An arginine on a β-strand marked the site addressed on the target, an NTPase from Methanoregulaceae. The starting design was a 73-residue minibinder with two helices joined by a loop. No experiment underlies the structures or binding outcomes described here; all were computed.

Target sequence: MDPAESGMNILITGAPGCGKTTLIENVARELAGVPLAGFVTREIRDAGERSGFALVSFCGRKGILAHVSMKSHWRVGKFGVDVPGFEAFLQELRLADARLVIIDEIGKMECLSPLFRMRVTEVLDGPWVLLATIALRGTPFIEVVKARRDVEVFLLDRRNQEKVAGDVTLKVRGALGITGRGS

Starting binder sequence: SIRKIIIKILTFLLNSLFDLRQELKYLARVARGDPGGEVDDDDDSDLPPKVRKIIKTIKSILKALLKKYIKLQ

Modelled complex:
């Protein structure tokens, strides 16, 4: 198979706090120079307590996904989720010119958005290399994504972080046609 | 292929049921005067018992069918 022509779907799952976002961000840094689209989610903390979730796209756009003070039709736990704002943020992502799409996270909050579920499906079915974090447990859509025959799911925990990071980096490089050092 | 079409339909139905469930849970919060109340996403006790049973039954059927067709390839 020609790595430069193939799409590939790599999903990283695990319990909250197991290092999924850190792994995703480290892989993104190692692949600087690759046409990259997508976003990461970052915690908003107030006095040491998680009060919300922010969005940062790889083109530098920022947004708020959810917050304890958000007045919203949609809620997960104590957080109001700004589904319309998230969908506006998603429409600013530039997928057409990307080779690698990074999504952190395919999770309960994000999957409240029908547009997000559609965009994830388009990327999964498309020519991009997808590297995404996905919730360990979640919505029916999350279960459907994990059950696809064209995805590879890595379970991240505190004991295997280095191995998973290495395996994922190698697979992403291979799919993009980027070889490591000649060893 | 017809299996891919069936999977798309079942996924659409599952997503539609999920969206309906979220709307019903919101209406339940509004009805009790707490539209901004905390949500346990795994707990449907705030829905009427018959509605809860119907949603659970339909979800179970759709998930079982979807699992079958995904594995059949």
């Amino acid at each position: 198979m020609d790595p430069a022509e193939s799409g590939m779907n790599i999903l990283i799952t695990g319990a909250p706090g197991c290092g999924k976002t850190t792994l995703i961000e480290n892989v993104a840094r190692e692949l600087a120079g690759v046409p990259l689209a997508g976003f990461v989610t970052r915690e908003i903390r107030d006095a040491g307590e998680r009060s919300g979730f922010a969005l940062v796209s790889f083109c530098g756009r920022k947004g708020i996904l959810a917050h304890v003070s958000m007045k919203s039709h949609w809620r997960v736990g104590k957080f109001g989720v700004d589904v319309p704002g998230f969908e506006a943020f998603l429409q600013e992502l530039r997928l057409a010119d990307a080779r690698l799409v990074i999504i952190d996270e395919i999770g309960k909050m994000e999957c409240l958005s029908p547009l997000f579920r559609m965009r994830v499906t388009e990327v999964l079915d498309g020519p991009w290399v997808l590297l995404a974090t996905i919730a360990l447990r979640g919505t029916p859509f999350i279960e459907v994504v994990k059950a696809r025959r064209d995805v590879e799911v890595f379970l991240l925990d505190r004991r295997n972080q280095e191995k998973v990071a290495g395996d994922v980096t190698l697979k992403v490089r291979g799919a993009l046609g980027i070889t490591g050092r000649g060893s | 292929s017809i299996r891919k079409i069936i999977i798309k339909i079942l996924t659409f139905l599952l997503n539609s049921l999920f969206d309906l469930r979220q709307e019903l849970k919101y209406l339940a919060r509004v009805a009790r005067g707490d539209p901004g109340g905390e949500v346990d996403d795994d707990d449907d006790s705030d829905l009427p018992p018959k509605v809860r049973k119907i949603i659970k039954t339909i979800k179970s059927i759709l998930k079982a069918l979807l699992k079958k067709y995904i594995k059949l390839q």

In the starting model, the binder's loop ran along the target strand bearing that arginine, Arg75. Helix 1 reached across the target's His73, Leu112, Arg117 and Pro140, while helix 2 met its Glu143 and Val144. Each step mutated the best design so far, termed the reference, and was judged against it.

With Phe18→Trp, the binder was predicted to bind the target far more loosely. Phe18, in helix 1, had rested against the target's Leu112, Thr139 and Pro140, whereas the tryptophan variant could not be placed reliably on the target. The larger indole probably did not fit this mostly nonpolar patch. The starting design remained the reference.

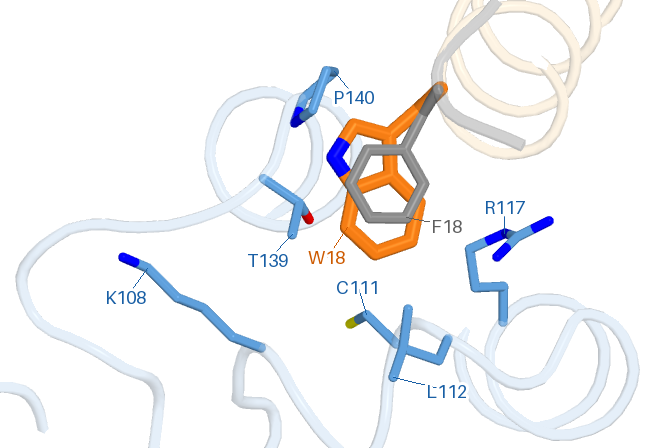
Phe18→Trp, with the old side chain in gray, the new one in orange and target residues, including Leu112, Thr139 and Pro140, in blue. Each close-up shows one of several predicted models, with close polar atoms joined by dashes; the text counts only contacts that most of the models share.

The computed effect of Lys63→Met on binding was positive. In helix 2, the lysine had formed a salt bridge with the target's Glu143; methionine instead lay against Pro140, Glu143 and Val144. The binder's Asn15 also gained a hydrogen bond to the target's Arg117. Covering nonpolar surface with a flexible, uncharged side chain was apparently worth more than the ion pair, and this variant became the reference.

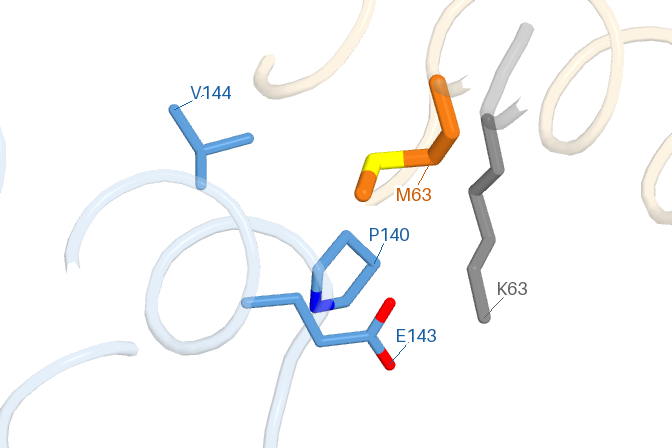
Lys63→Met beside the target's Pro140, Glu143 and Val144.

Calculations indicated that Val39→Tyr disfavored complex formation. This loop valine had contacted the target's Arg75 and shared a main-chain hydrogen bond with Gly77. Tyrosine still touched Arg75 and bonded to its backbone, but the link to Gly77 was lost, suggesting that the bulky ring disturbed the loop's alignment with the strand. The mutation was discarded.

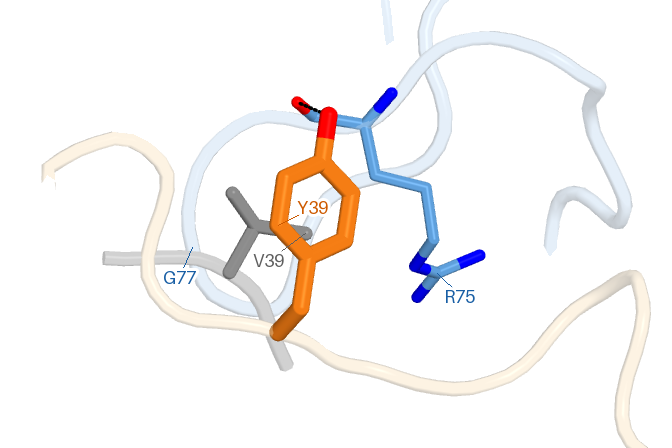
Val39→Tyr with the target's Arg75 and Gly77.

In silico, the affinity of the Pro35→Ser variant was on par with the reference. Either residue at this loop position only grazed the target's Arg75, so the rigid proline ring seemed dispensable. The binder's Arg29 lost its hydrogen bond to the backbone of the target's His73 without evident cost. The reference was unchanged.

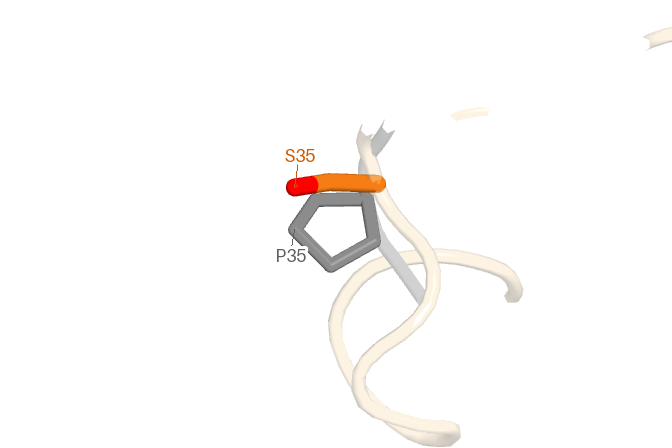
Pro35→Ser, with no target residue near enough to be drawn.

Taken alone, Gly37→Asp was expected to weaken binding. The backbone of this loop glycine had hydrogen-bonded to the target's Arg75, but aspartate only brushed Arg75 and Lys78, despite their complementary charge. Elsewhere, the binder's Met63 lost contact with the target's Val144, and binder Arg3 approached the like-charged target Arg149. Glycine was retained.

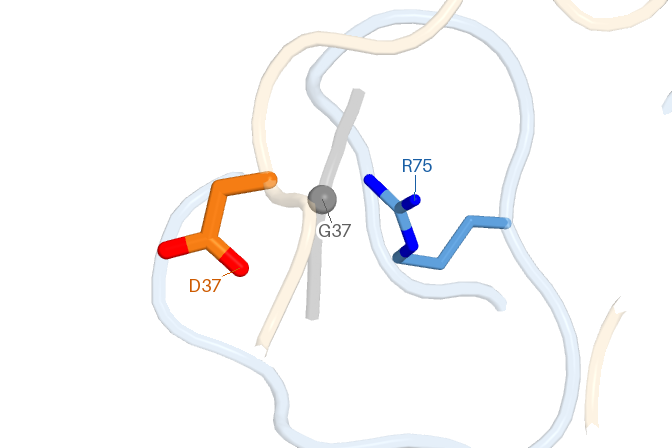
Gly37→Asp near the target's Arg75.

Once Asp19→Pro was introduced, modelled binding became much looser. Asp19 had formed a salt bridge from helix 1 to the target's Arg117, and the proline variant yielded no dependable bound arrangement. Proline removes both the charge and the amide hydrogen that a helix uses for its own bonding, so either loss could have been responsible. The mutation was not kept.

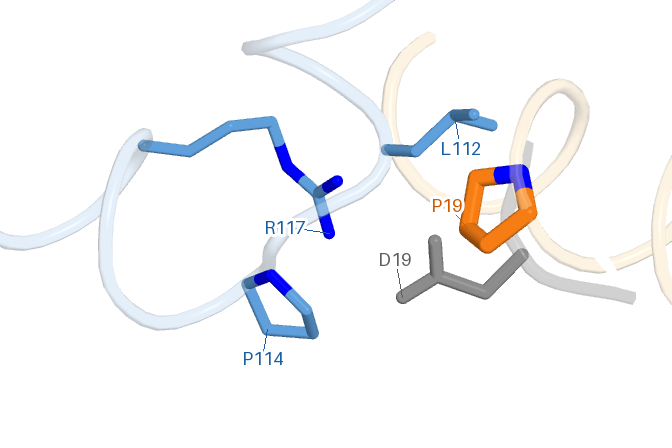
Asp19→Pro with the target's Leu112, Pro114 and Arg117.

The predicted effect of Lys4→Arg on binding was neutral. Neither side chain, near the start of helix 1, made a lasting contact with the target. An exchange that preserved charge outside the interface presumably had little to act on, and lysine stayed in the reference.

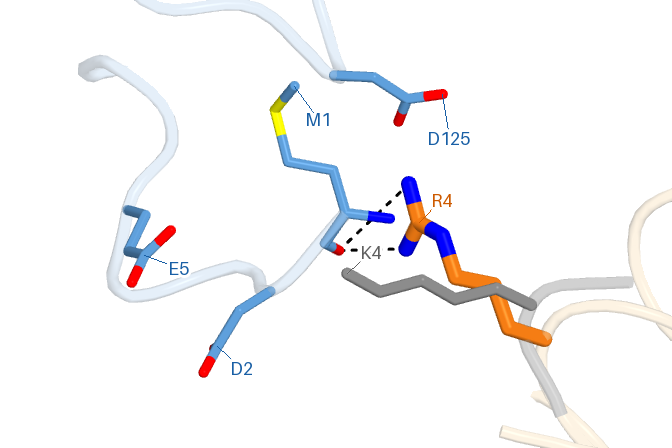
Lys4→Arg with the target's Met1, Asp2, Glu5 and Asp125.

According to the calculations, Gly37→Tyr strongly disfavored complex formation. The backbone hydrogen bond to the target's Arg75 gave way to a marginal contact, and the binder's Val39 also came away from that arginine. Since aspartate and tyrosine both lost the same bond, the loop probably relied on a conformation or close approach that glycine permits. Glycine again remained.

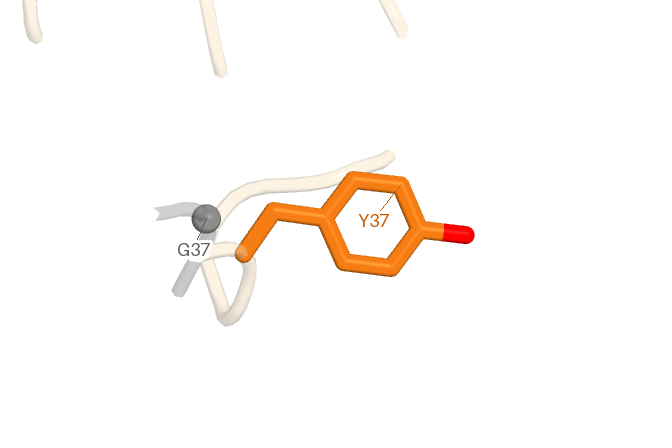
Gly37→Tyr, with no target residue within drawing distance.

The computed affinity of the Ile70→Asn variant improved over the reference. Late in helix 2, isoleucine had leaned on the target's Ala147 and Arg148; asparagine instead bonded through its backbone to Arg149, as did the binder's Leu72. Binder Lys59 also gained a salt bridge with target Glu143. Against this, the binder's Leu14 and Met63 lost contact with the target's Pro140 and Val144, respectively, and its Arg3 neared target Arg149. A polar residue may have let the helix end settle better against this arginine-rich edge. The mutation joined Lys63→Met in the reference.

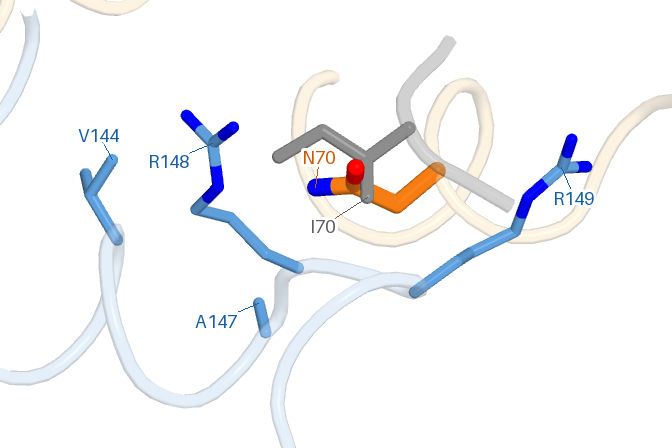
Ile70→Asn beside the target's Val144, Ala147, Arg148 and Arg149.

On its own, Arg29→Asn was expected to make binding far weaker. The arginine had reached from helix 1 to the backbone of the target's His73, while the shorter asparagine made no stable contact. In helix 2, Lys59 and Met63 parted from the target's Glu143, and Leu66 from its Val144. Because the His73 bond had been lost harmlessly with Pro35→Ser, its loss alone seemed an insufficient explanation. Arginine was kept.

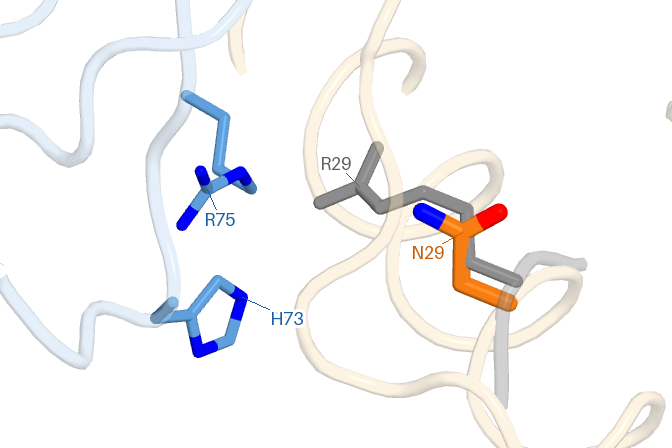
Arg29→Asn with the target's His73 and Arg75.

With Gly36→Asp in place, the binder was predicted to bind as before. Aspartate preserved this loop position's backbone hydrogen bond to the target's Arg75 and added salt bridges with Lys71 and Arg75. The cost of desolvating these charges may have offset the gain, as may the loss of the binder's Lys59 and Leu66 contacts. The mutation was not carried forward.

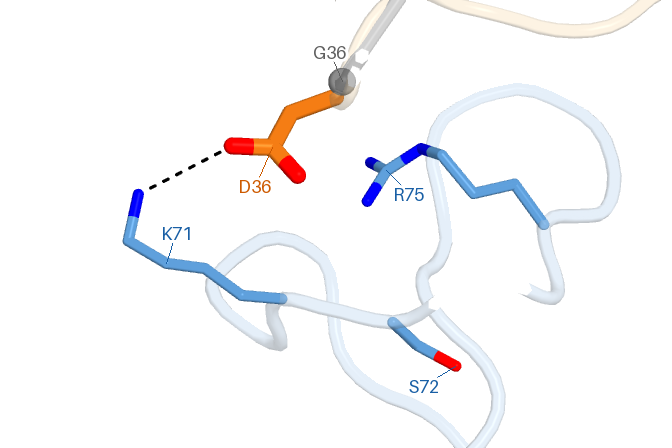
Gly36→Asp with the target's Lys71, Ser72 and Arg75.

The modelled effect of Gln22→Asn on binding was negative. Glutamine in helix 1 had lain against the target's Leu112, which asparagine, one methylene shorter, scarcely reached. The binder's Asn15 also lost its hydrogen bond to target Arg117, although binder Asp42 gained a salt bridge with target Lys108. As the amide was conserved, length seemed to matter, and glutamine stayed.

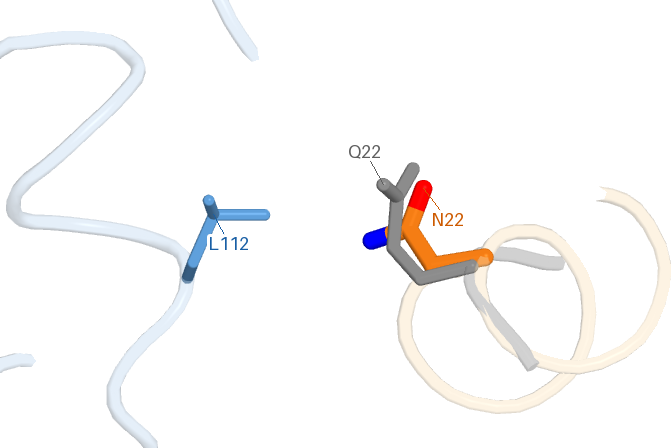
Gln22→Asn next to the target's Leu112.

Calculations indicated that Tyr26→Gln greatly disfavored complex formation. The helix 1 tyrosine had rested on the target's His73, which glutamine hardly touched. Hydrogen bonds from binder Glu23 to His73, and from binder Gly36 and Gly37 to target Arg75, also disappeared. The aromatic ring may therefore have helped to position the neighboring loop. The reference stood.

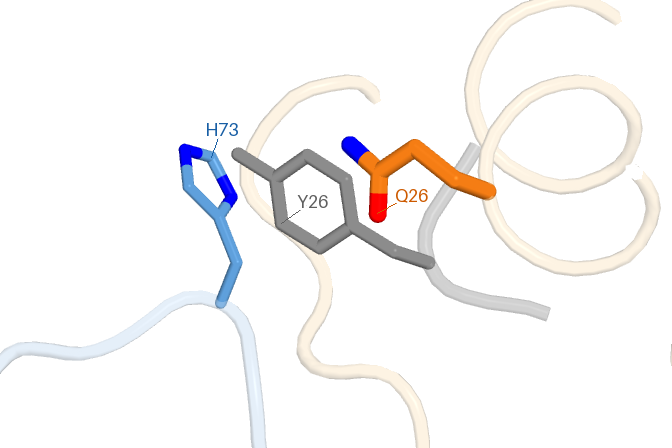
Tyr26→Gln next to the target's His73.

In silico, the affinity of the Phe18→Val/Glu23→Met variant declined sharply. In helix 1, valine kept contact with the target's Pro140 but not Leu112 or Thr139, and methionine offered nothing steady in place of the glutamate's hydrogen bond to target His73. An underfilled patch at position 18 was a plausible cause, but the two mutations were not tested separately. Neither was retained.

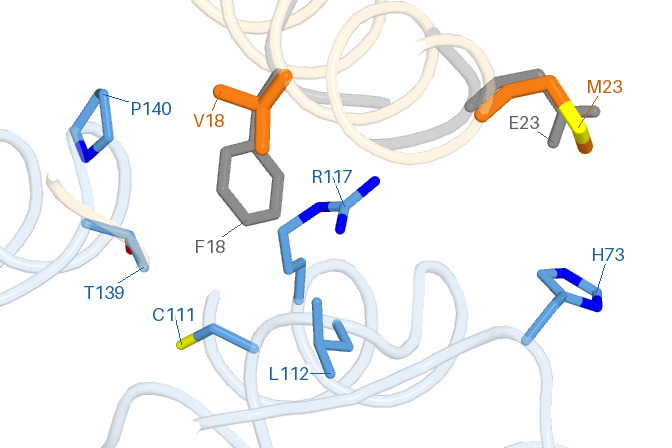
Phe18→Val/Glu23→Met with target residues including His73, Leu112, Thr139 and Pro140.

Taken together, Glu38→Ser/Asp41→Pro was expected to tighten binding. In the loop, Glu38 had touched the target's Gly77 and Lys78, whereas serine bonded to the backbone of Ser72 and lay against Arg75. Asp41 had contacted the target's Lys108, whereas proline sat on the nonpolar Val76 and Leu112. Binder Val39 gained a main-chain hydrogen bond with target His73, binder Glu23 and Arg29 lost their bonds to that histidine, and binder Gln22 moved from the target's Leu112 to its Trp74. The loop appeared to have shifted into a better register along the strand, although neither mutation could be credited individually. Both were adopted.

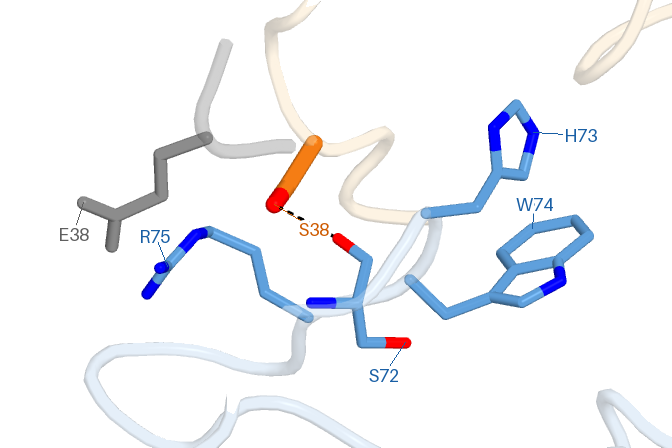
Glu38→Ser, with the old binder laid onto the new pose, beside the target's Ser72, His73, Trp74 and Arg75.

The best design overall carried Glu38→Ser/Asp41→Pro/Lys63→Met/Ile70→Asn. It was predicted to bind far better than the starting design, and its interface was modelled with confidence.

Final binder sequence: SIRKIIIKILTFLLNSLFDLRQELKYLARVARGDPGGSVDPDDDSDLPPKVRKIIKTIKSILMALLKKYNKLQ

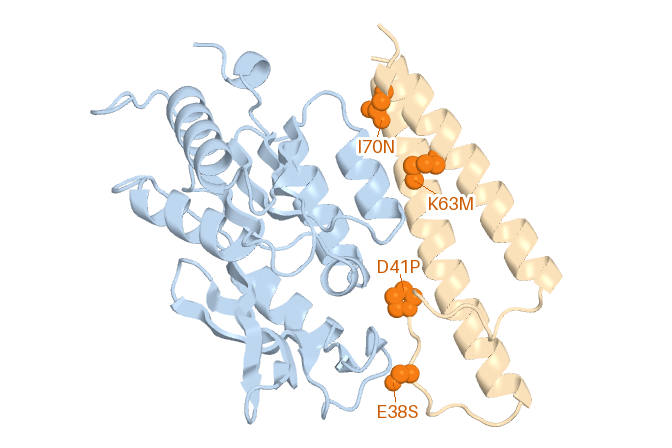
The final complex, with the target in pale blue, the binder in pale orange and side chains that differ from the start as orange spheres.

Overall, the predictions favored a binder that engaged this target with both helices and the loop. On helix 1, they favored phenylalanine at 18 for the target's Leu112, Thr139 and Pro140, a helix-compatible acid at 19 for its Arg117, the reach of glutamine at 22, and an aromatic ring at 26 for its His73. In the loop, they favored main-chain pairing with the target's His73 and Arg75 through valine at 39, accompanied by the combination of serine at 38 and proline at 41. On helix 2, they favored nonpolar methionine at 63 over the target's Pro140 and Val144, and polar asparagine at 70, which in the final model bonded to the backbone of target Ala147.

The predictions disfavored a larger ring at binder position 18, valine there combined with methionine at 23, proline at 19, smaller amide side chains at 22, 26 or 29, tyrosine at 39, and both replacements tried for Gly37. Positions 29 and 37 were tested only before the loop shifted and made no steady target contact afterward. Adding salt bridges did not by itself raise predicted affinity; the gains came with nonpolar packing and hydrogen bonds involving the backbone.